Client: The target is an SCP2 domain-containing protein from Acidimicrobiaceae: MESFDPEILEGLAKHEFLSQAWLEEFDNLTSRLGIEPISVSVPLRMNQLISGTPFGPEPITAHIDTTSGILEIGLGLVDEADLTITIDYETAKAMFVDMDPQRAVEAFLAGRVTVNGDITKLLGLAQVFATRDERVTAILRAITS

The starting design is a 63-residue minibinder: PTVEEIYEERLREAGALIVELLAGPRAREVLAKRVELRRRVMEAPTLEEKIRALEDFIAEMRQ

This is the structural model for those sequences.
Amino acid sequence: MESFDPEILEGLAKHEFLSQAWLEEFDNLTSRLGIEPISVSVPLRMNQLISGTPFGPEPITAHIDTTSGILEIGLGLVDEADLTITIDYETAKAMFVDMDPQRAVEAFLAGRVTVNGDITKLLGLAQVFATRDERVTAILRAITS
Amino acid sequence: PTVEEIYEERLREAGALIVELLAGPRAREVLAKRVELRRRVMEAPTLEEKIRALEDFIAEMRQ
Repeated sequence: MESFDPEILEGLAKHEFLSQAWLEEFDNLTSRLGIEPISVSVPLRMNQLISGTPFGPEPITAHIDTTSGILEIGLGLVDEADLTITIDYETAKAMFVDMDPQRAVEAFLAGRVTVNGDITKLLGLAQVFATRDERVTAILRAITS
Repeated sequence: PTVEEIYEERLREAGALIVELLAGPRAREVLAKRVELRRRVMEAPTLEEKIRALEDFIAEMRQ
């Protein structure tokens, strides 16, 4: 197991969640720490539309794909997704950066999160969050404003 | 407390309960029931009716 040096995260500039600079810094740090792709046995293809971003009126589009056996995340939509989720920027940030699933459930119940497609596939997302490397969580908190 | 404050409190209670139950053996059941709950909350025309939907859910799942 590669040892984690918290000093690598000290004094890092913070960026807006999902900005270009944020994406580049996240990718750079995960590479430097040798963080391996997460193995996921439950197949899922899911599109996300993230609304209300500070970057303009158009939602950010992203996808998750575990059908190869590892977690793959990218920008843009993929064809033949099992689910499409529409979620507001602050809720997505709370789930992804703050690890606050209760806020996501509250947003879902209040209608700020919409799920279209095979909702039973959400168990794959639970597996992703349950196996998330704590080094990834530390990076996300260090670089997100 | 205002009606809005009560609604927000019931949302927090329902959300906390759902998160708790998702970690246990009732996960598939609560996934289905939270979709039904969302429908009731979204379709309710008043905050009072939204609160009732949330309260009914909380009482049912805590049995």

How does it sit?

Consultant: Every structure and binding outcome here is a computed prediction, not a measurement. Two binder helices cover a largely helical patch of the target, from Pro101 to Leu123. On the first, Leu11 and Ile18 meet target Leu109, with Ile18 also reaching Val105. Val19 rests against target Pro101 and Gln102, and Arg12 hydrogen-bonds through its backbone to Gln102.

On the second, Arg28 and Leu31 lie against target Leu123, while Arg34, Val35, Leu37 and Met42 meet target Phe108, Ile119, Leu109 and Gly111, respectively. Binder Arg38 runs along Phe108 and Leu109 and hydrogen-bonds to the target backbone at Phe108 and Val113.

Client: Take that as the baseline, and imagine a mutant differing only by R38I. How does its affinity compare?

Consultant: Predicted affinity is far lower, and the mutant has no reliable placement on the target. Isoleucine's side chain cannot donate hydrogen bonds, so losing arginine's links to the target backbone is a likely cause.

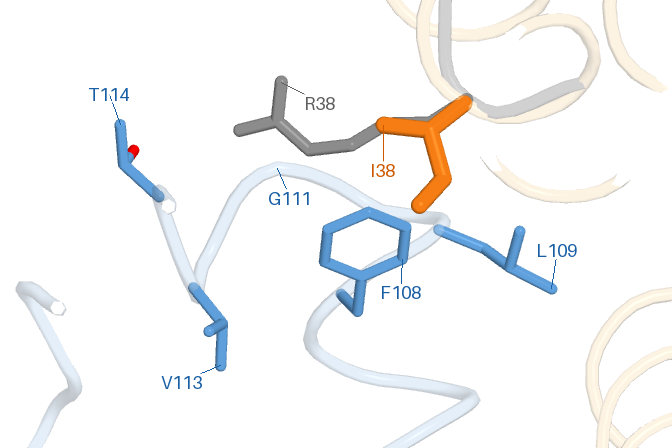
R38I overlaid on the earlier pose near target Phe108, Leu109 and Val113, with the old side chain gray, the new one orange and target residues blue. In every panel, a dashed line is a polar contact in that particular model; the description keeps to bonds found in a majority of the models.

Client: Is L11F/L37A an improvement or a regression?

Consultant: A large predicted regression, with no dependable bound arrangement. Both binder leucines normally touch target Leu109. Phenylalanine may crowd it and alanine may leave a gap, but their effects cannot be separated.

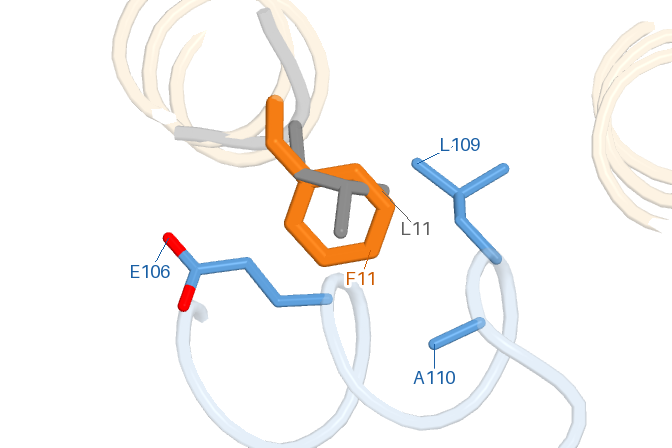
L11F beside target Glu106, Leu109 and Ala110.

Client: Can G15A be regarded as beneficial?

Consultant: Yes, it is predicted to help. Gly15, on the binder's first helix, only grazes the target, whereas alanine settles against target Val105 and Glu106. Its methyl group plausibly fills a small space and steadies the helix. Although the Arg12 hydrogen bond and Val35's contact with target Ile119 drop out, this becomes the baseline.

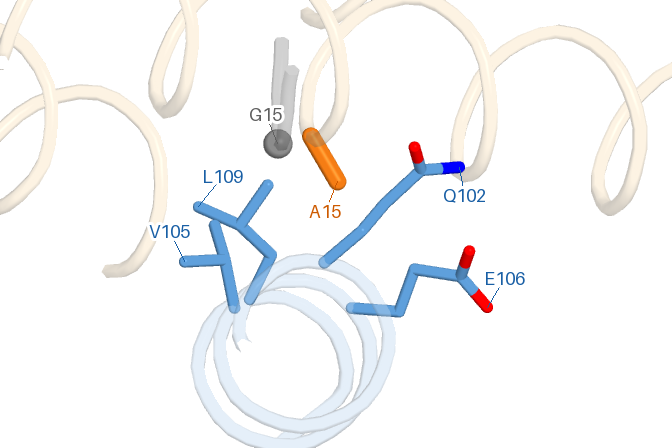
G15A beside target Gln102, Val105, Glu106 and Leu109.

Client: Does binding get worse or better with R12V/R38L?

Consultant: Much worse, by prediction, and no convincing complex emerges. Binder Arg12 hardly reaches the target in this baseline, so suspicion falls on replacing Arg38 with a side chain that cannot hydrogen-bond, though either swap could contribute.

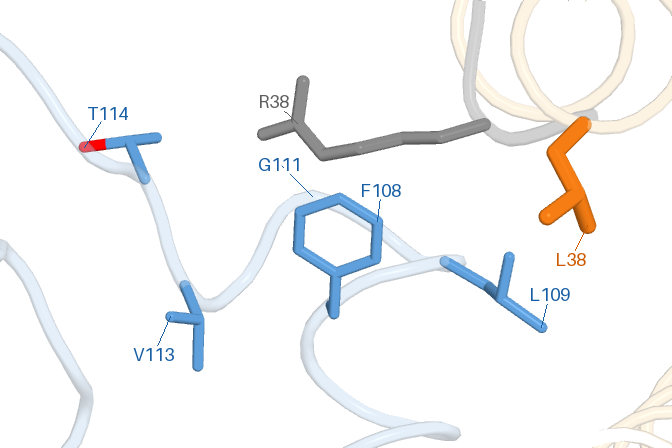
R38L overlaid on the earlier pose near target Phe108, Leu109 and Val113.

Client: Suppose the swaps are R12Y/R38N instead. How does affinity compare?

Consultant: It is expected to be far lower, again without a trustworthy placement. Asparagine can donate hydrogen bonds, but is probably too short to span the distance Arg38 covers. The tyrosine's share is unknown.

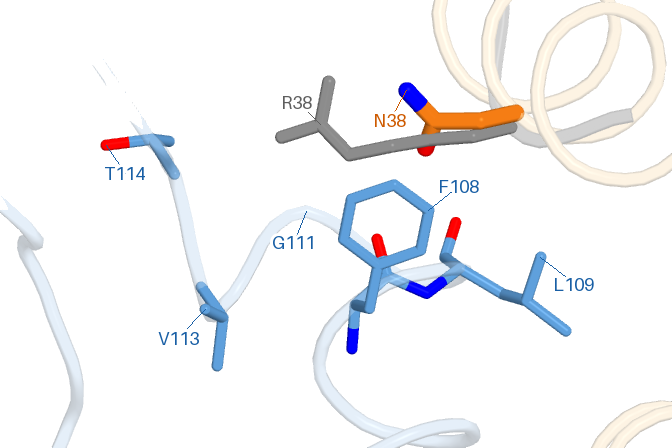
R38N overlaid on the earlier pose near target Phe108, Leu109 and Val113.

Client: Is P1S/A44G a step forward or back?

Consultant: A step forward in predicted binding, and both swaps join the baseline. These binder loop positions have no consistent contact with the target before or after, so the contacts do not explain the gain.

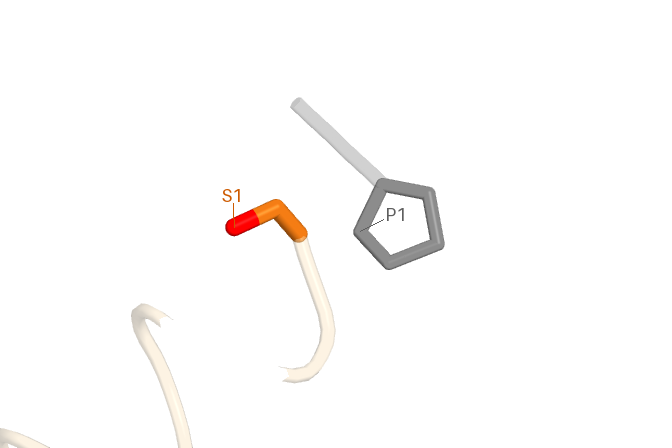
P1S, with no target residue close enough to draw.

Client: Does V19H benefit engagement of the target?

Consultant: No, it is predicted to be detrimental. Binder Val19 touches both Pro101 and Gln102 on the target, while histidine keeps only Pro101. The larger, more polar ring seems a poorer fit, even though binder Val35 regains target Ile119. Valine stays.

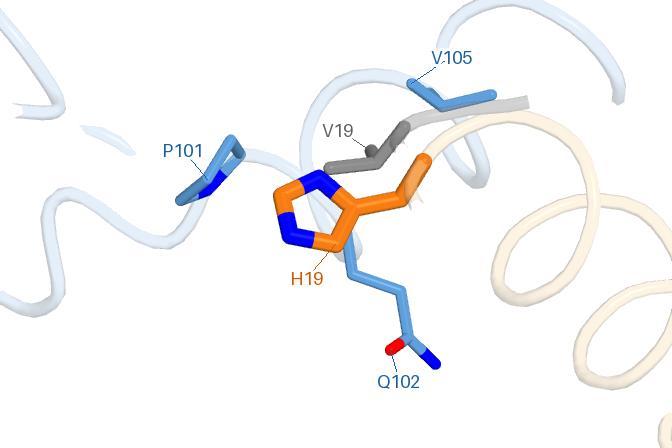
V19H beside target Pro101, Gln102 and Val105.

Client: Which way does binding go with A16K/R38E?

Consultant: It is computed to be much worse, leaving the placement uncertain. Binder Ala16 only brushes target Gln102, but Arg38 in this baseline bonds to target Thr114 as well as the backbone. Negatively charged glutamate should be a poor partner for backbone carbonyl oxygens, although the lysine may also cost something.

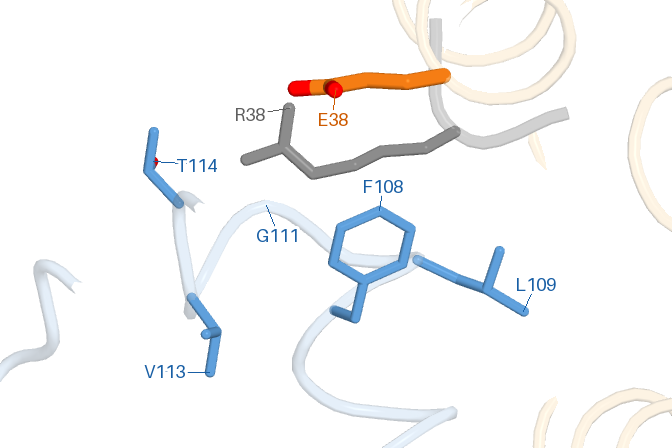
R38E overlaid on the earlier pose near target Phe108, Val113 and Thr114.

Client: Picture the baseline with only L37D. What happens to affinity?

Consultant: Predicted affinity falls sharply, with no credible docking. Binder Leu37 lies against target Leu109, a hydrophobic pairing. Aspartate would shorten the side chain and put a charge by that greasy surface, where shedding water is probably costly.

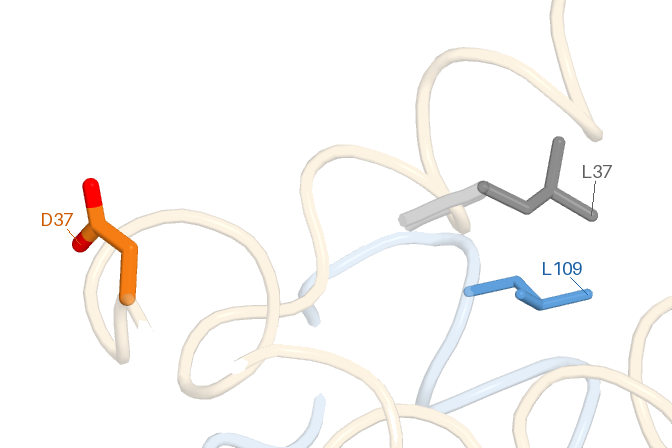
L37D overlaid on the earlier pose near target Leu109.

Client: Is A16S/R38W an improvement or a regression?

Consultant: A severe predicted regression, and how it would sit is unclear. Serine is a small change at a marginal contact, making tryptophan the likelier cause. Its rigid rings probably cannot reproduce Arg38's flexible reach to the target backbone.

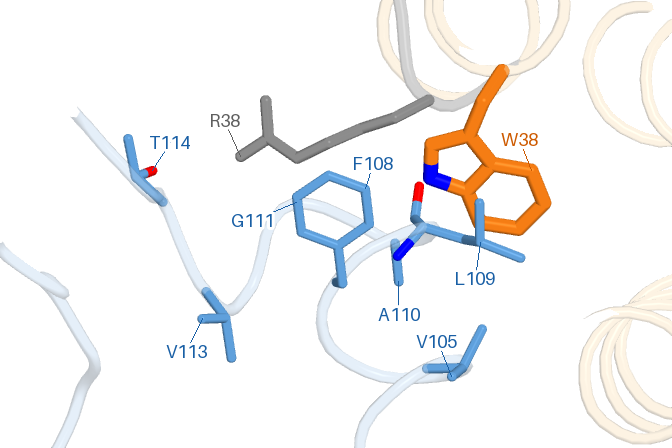
R38W overlaid on the earlier pose near target Phe108, Leu109 and Val113.

Client: Can V35E be counted as helpful?

Consultant: No, modelled binding suffers greatly. Binder Val35 only skims target Phe108 and Ile119 in this baseline, and glutamate retains just the faint Phe108 contact. A charge beside those hydrophobic residues is plausibly expensive even where the original contact is light.

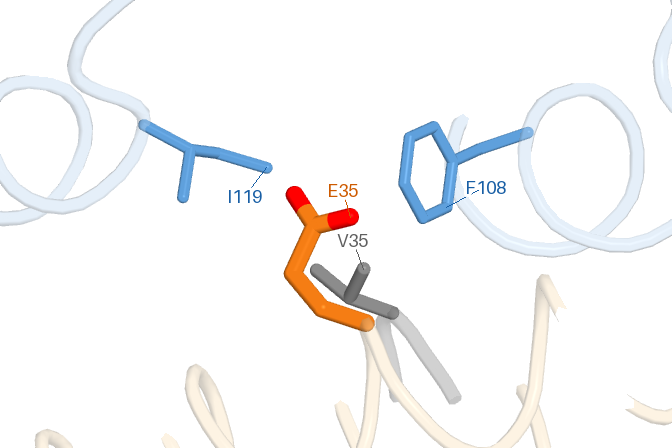
V35E beside target Phe108 and Ile119.

Client: Is binding worse or better with R34A?

Consultant: Better, the prediction says, so it enters the baseline. Binder Arg34 leans on target Phe108, whereas alanine only grazes Phe108 and Leu109, but neighboring Val35 now closes onto target Ile119. Removing a long, charged side chain may let the second helix settle more comfortably against this nonpolar patch.

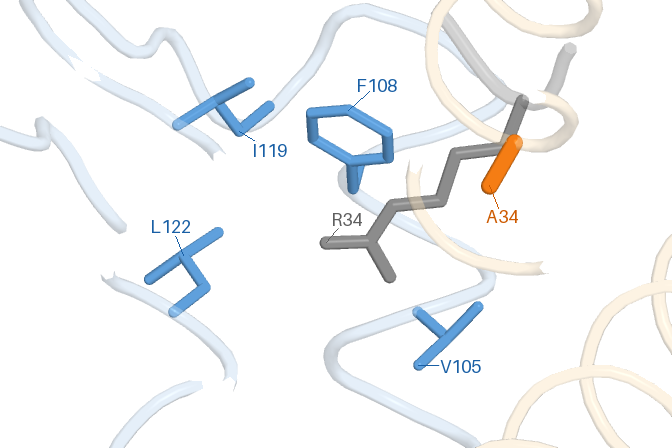
R34A near target Val105, Phe108, Ile119 and Leu122.

Client: Imagine restoring the glycine with A15G. How does affinity compare?

Consultant: Predicted affinity is roughly unchanged. Alanine's snug contact with target Val105 and Glu106 gives way to glancing ones, so its earlier advantage may depend on the surrounding sequence. The baseline keeps Ala15.

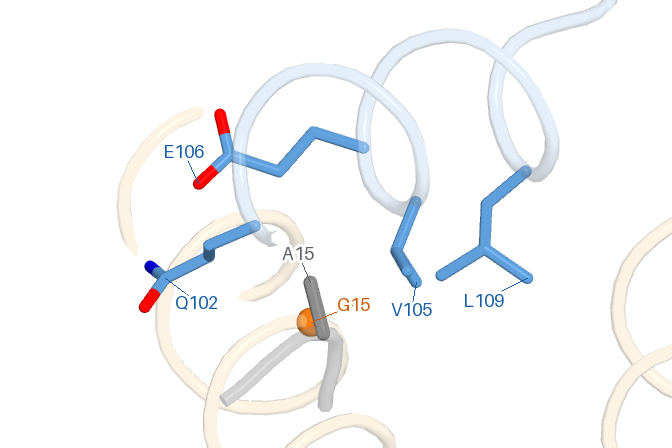
A15G beside target Gln102, Val105, Glu106 and Leu109.

Client: Is A27L/L37M a gain or a loss?

Consultant: Neither; it is predicted to perform on par and is not carried forward. Binder Leu27 meets target Leu123 more fully than alanine does, and Met37 preserves the contact with target Leu109, while binder Leu11 loses a contact with Glu106. Methionine appears to be an adequate hydrophobic substitute, though the swaps could offset each other.

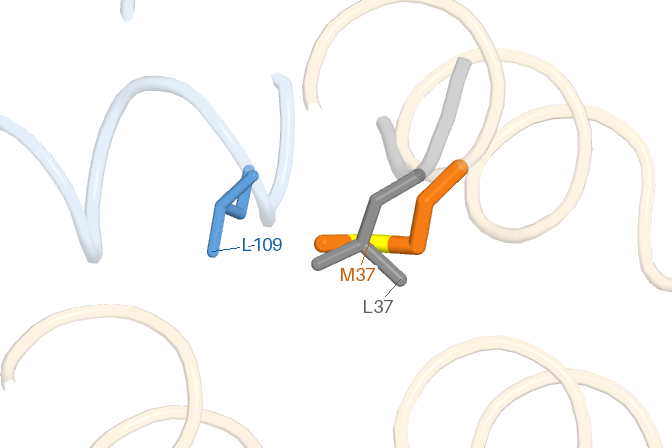
L37M beside target Leu109.

Client: Is R28V beneficial?

Consultant: No, it is inconsequential for predicted binding, and Arg28 stays. Arginine rests against target Leu123, which the shorter valine scarcely reaches. That contact seems to contribute little.

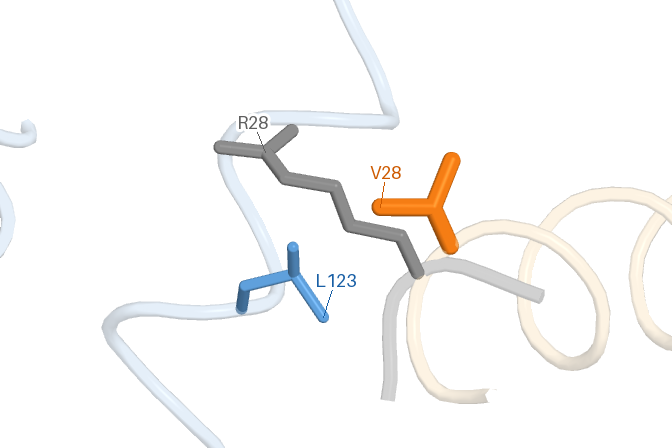
R28V beside target Leu123.

Client: Does R28I/R38H make binding worse or better?

Consultant: Worse, as modelled. Binder His38 keeps the contact and backbone hydrogen bond with target Phe108, but loses Val113 and Leu109, and Ile28 only brushes target Leu123. Binder Leu11 shifts from target Glu106 to Ala110, and Leu31 loses target Ile119. Since position 28 tolerates valine, histidine's incomplete imitation of arginine is the likelier problem.

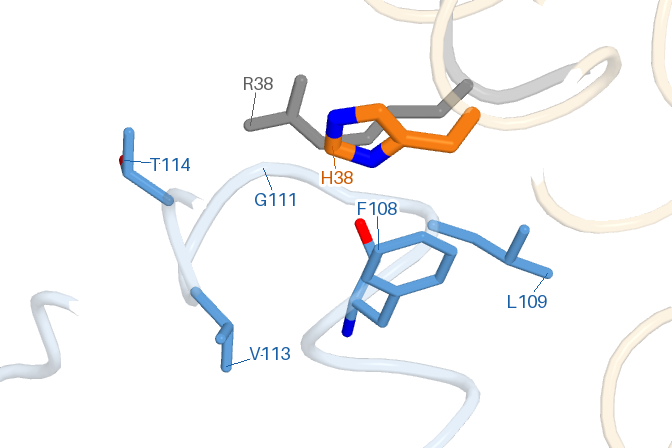
R38H near target Phe108, Leu109 and Val113.

Client: With R28K alone, where would affinity stand?

Consultant: About level with the baseline, by prediction. Lysine keeps the positive charge but has no lasting contact with the target, another sign that Arg28's touch on target Leu123 is dispensable. The baseline is unchanged.

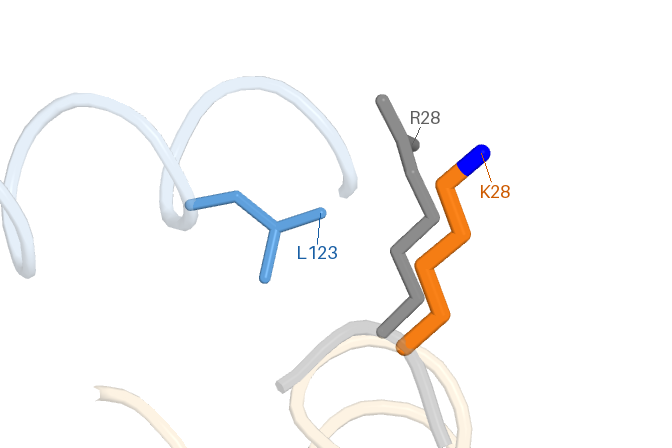
R28K near target Leu123.

Client: Does E55D/I58M improve on the baseline or fall behind?

Consultant: It improves predicted binding, and both swaps are kept. They lie on the binder's third helix, where neither the old nor the new residues steadily engage the target. The contacts offer no explanation.

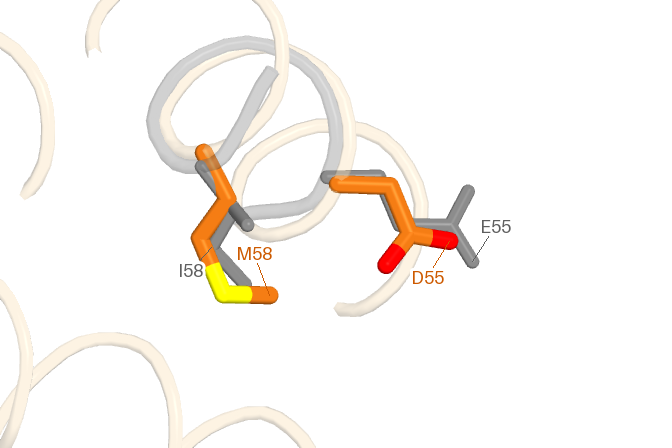
E55D/I58M, with no target residue close enough to draw.

Client: Can R12L/R38L be regarded as beneficial?

Consultant: No, it is predicted to be highly detrimental. Binder Leu12 still touches target Glu106, and Leu38 nestles against target Phe108, Leu109 and Ile119, but the hydrogen bonds at both positions disappear. Binder Ile18, Arg28 and Leu31 also lose target Leu109, Leu123 and Ile119, respectively, while Leu11 gains Ala110. Hydrophobic contact alone apparently cannot replace what the arginines provide.

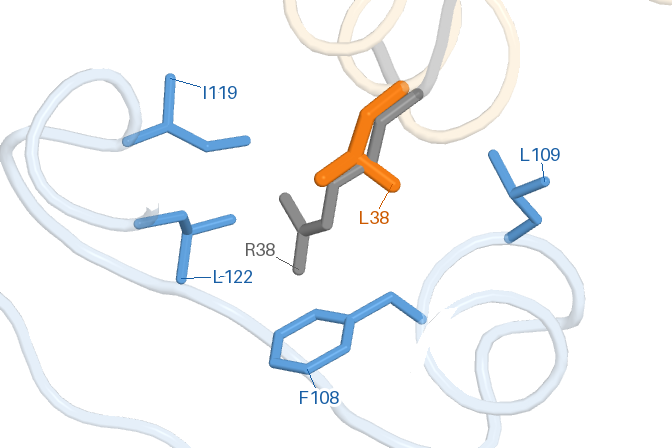
R38L near target Phe108, Leu109, Ile119 and Leu122, with the old binder overlaid on the new pose.

Client: Which design comes out best overall?

Consultant: The one carrying P1S/G15A/R34A/A44G/E55D/I58M. Its predicted binding is far better than the starting design's, and its interface is modelled with confidence.

Its sequence is: STVEEIYEERLREAAALIVELLAGPRAREVLAKAVELRRRVMEGPTLEEKIRALDDFMAEMRQ

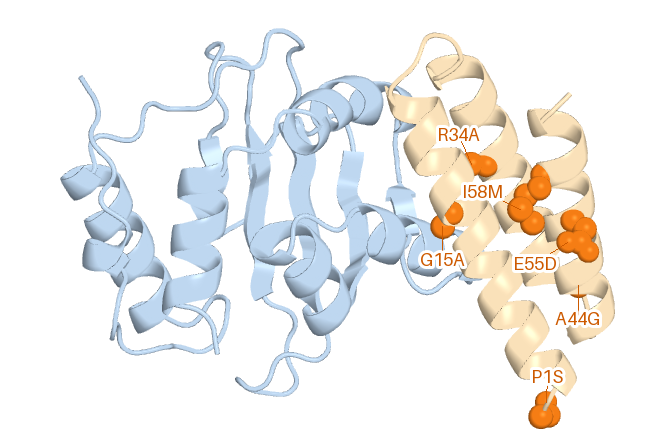
The final complex, with the target pale blue, the binder pale orange and side chains that differ from the start as orange spheres.

Client: What does this target want from a binder?

Consultant: The predictions favor arginine at binder position 38, lying along target Phe108 and Leu109 and hydrogen-bonding to the backbone of Phe108 and Val113. Every mutant replacing it fares worse, although only R38I tests it alone.

Around it, they favor nonpolar side chains. Binder Leu11, Ile18 and Leu37 gather around target Leu109, Val19 covers target Pro101, Gln102 and Val105, Leu31 and Val35 meet target Ile119, and Met42 meets target Gly111. Methionine appears acceptable at 37, while the case for Ile18, Leu31 and Met42 rests on contacts alone. Alanine is preferred over arginine at 34, and matches or beats glycine at 15. Position 28 is permissive, and the paired swaps in the loops and third helix help without evident contact.

The predictions argue against negative charge at binder positions 35 and 37, histidine at 19, combining a bulkier residue at 11 with a smaller one at 37, and giving up Arg38's reach to the target backbone.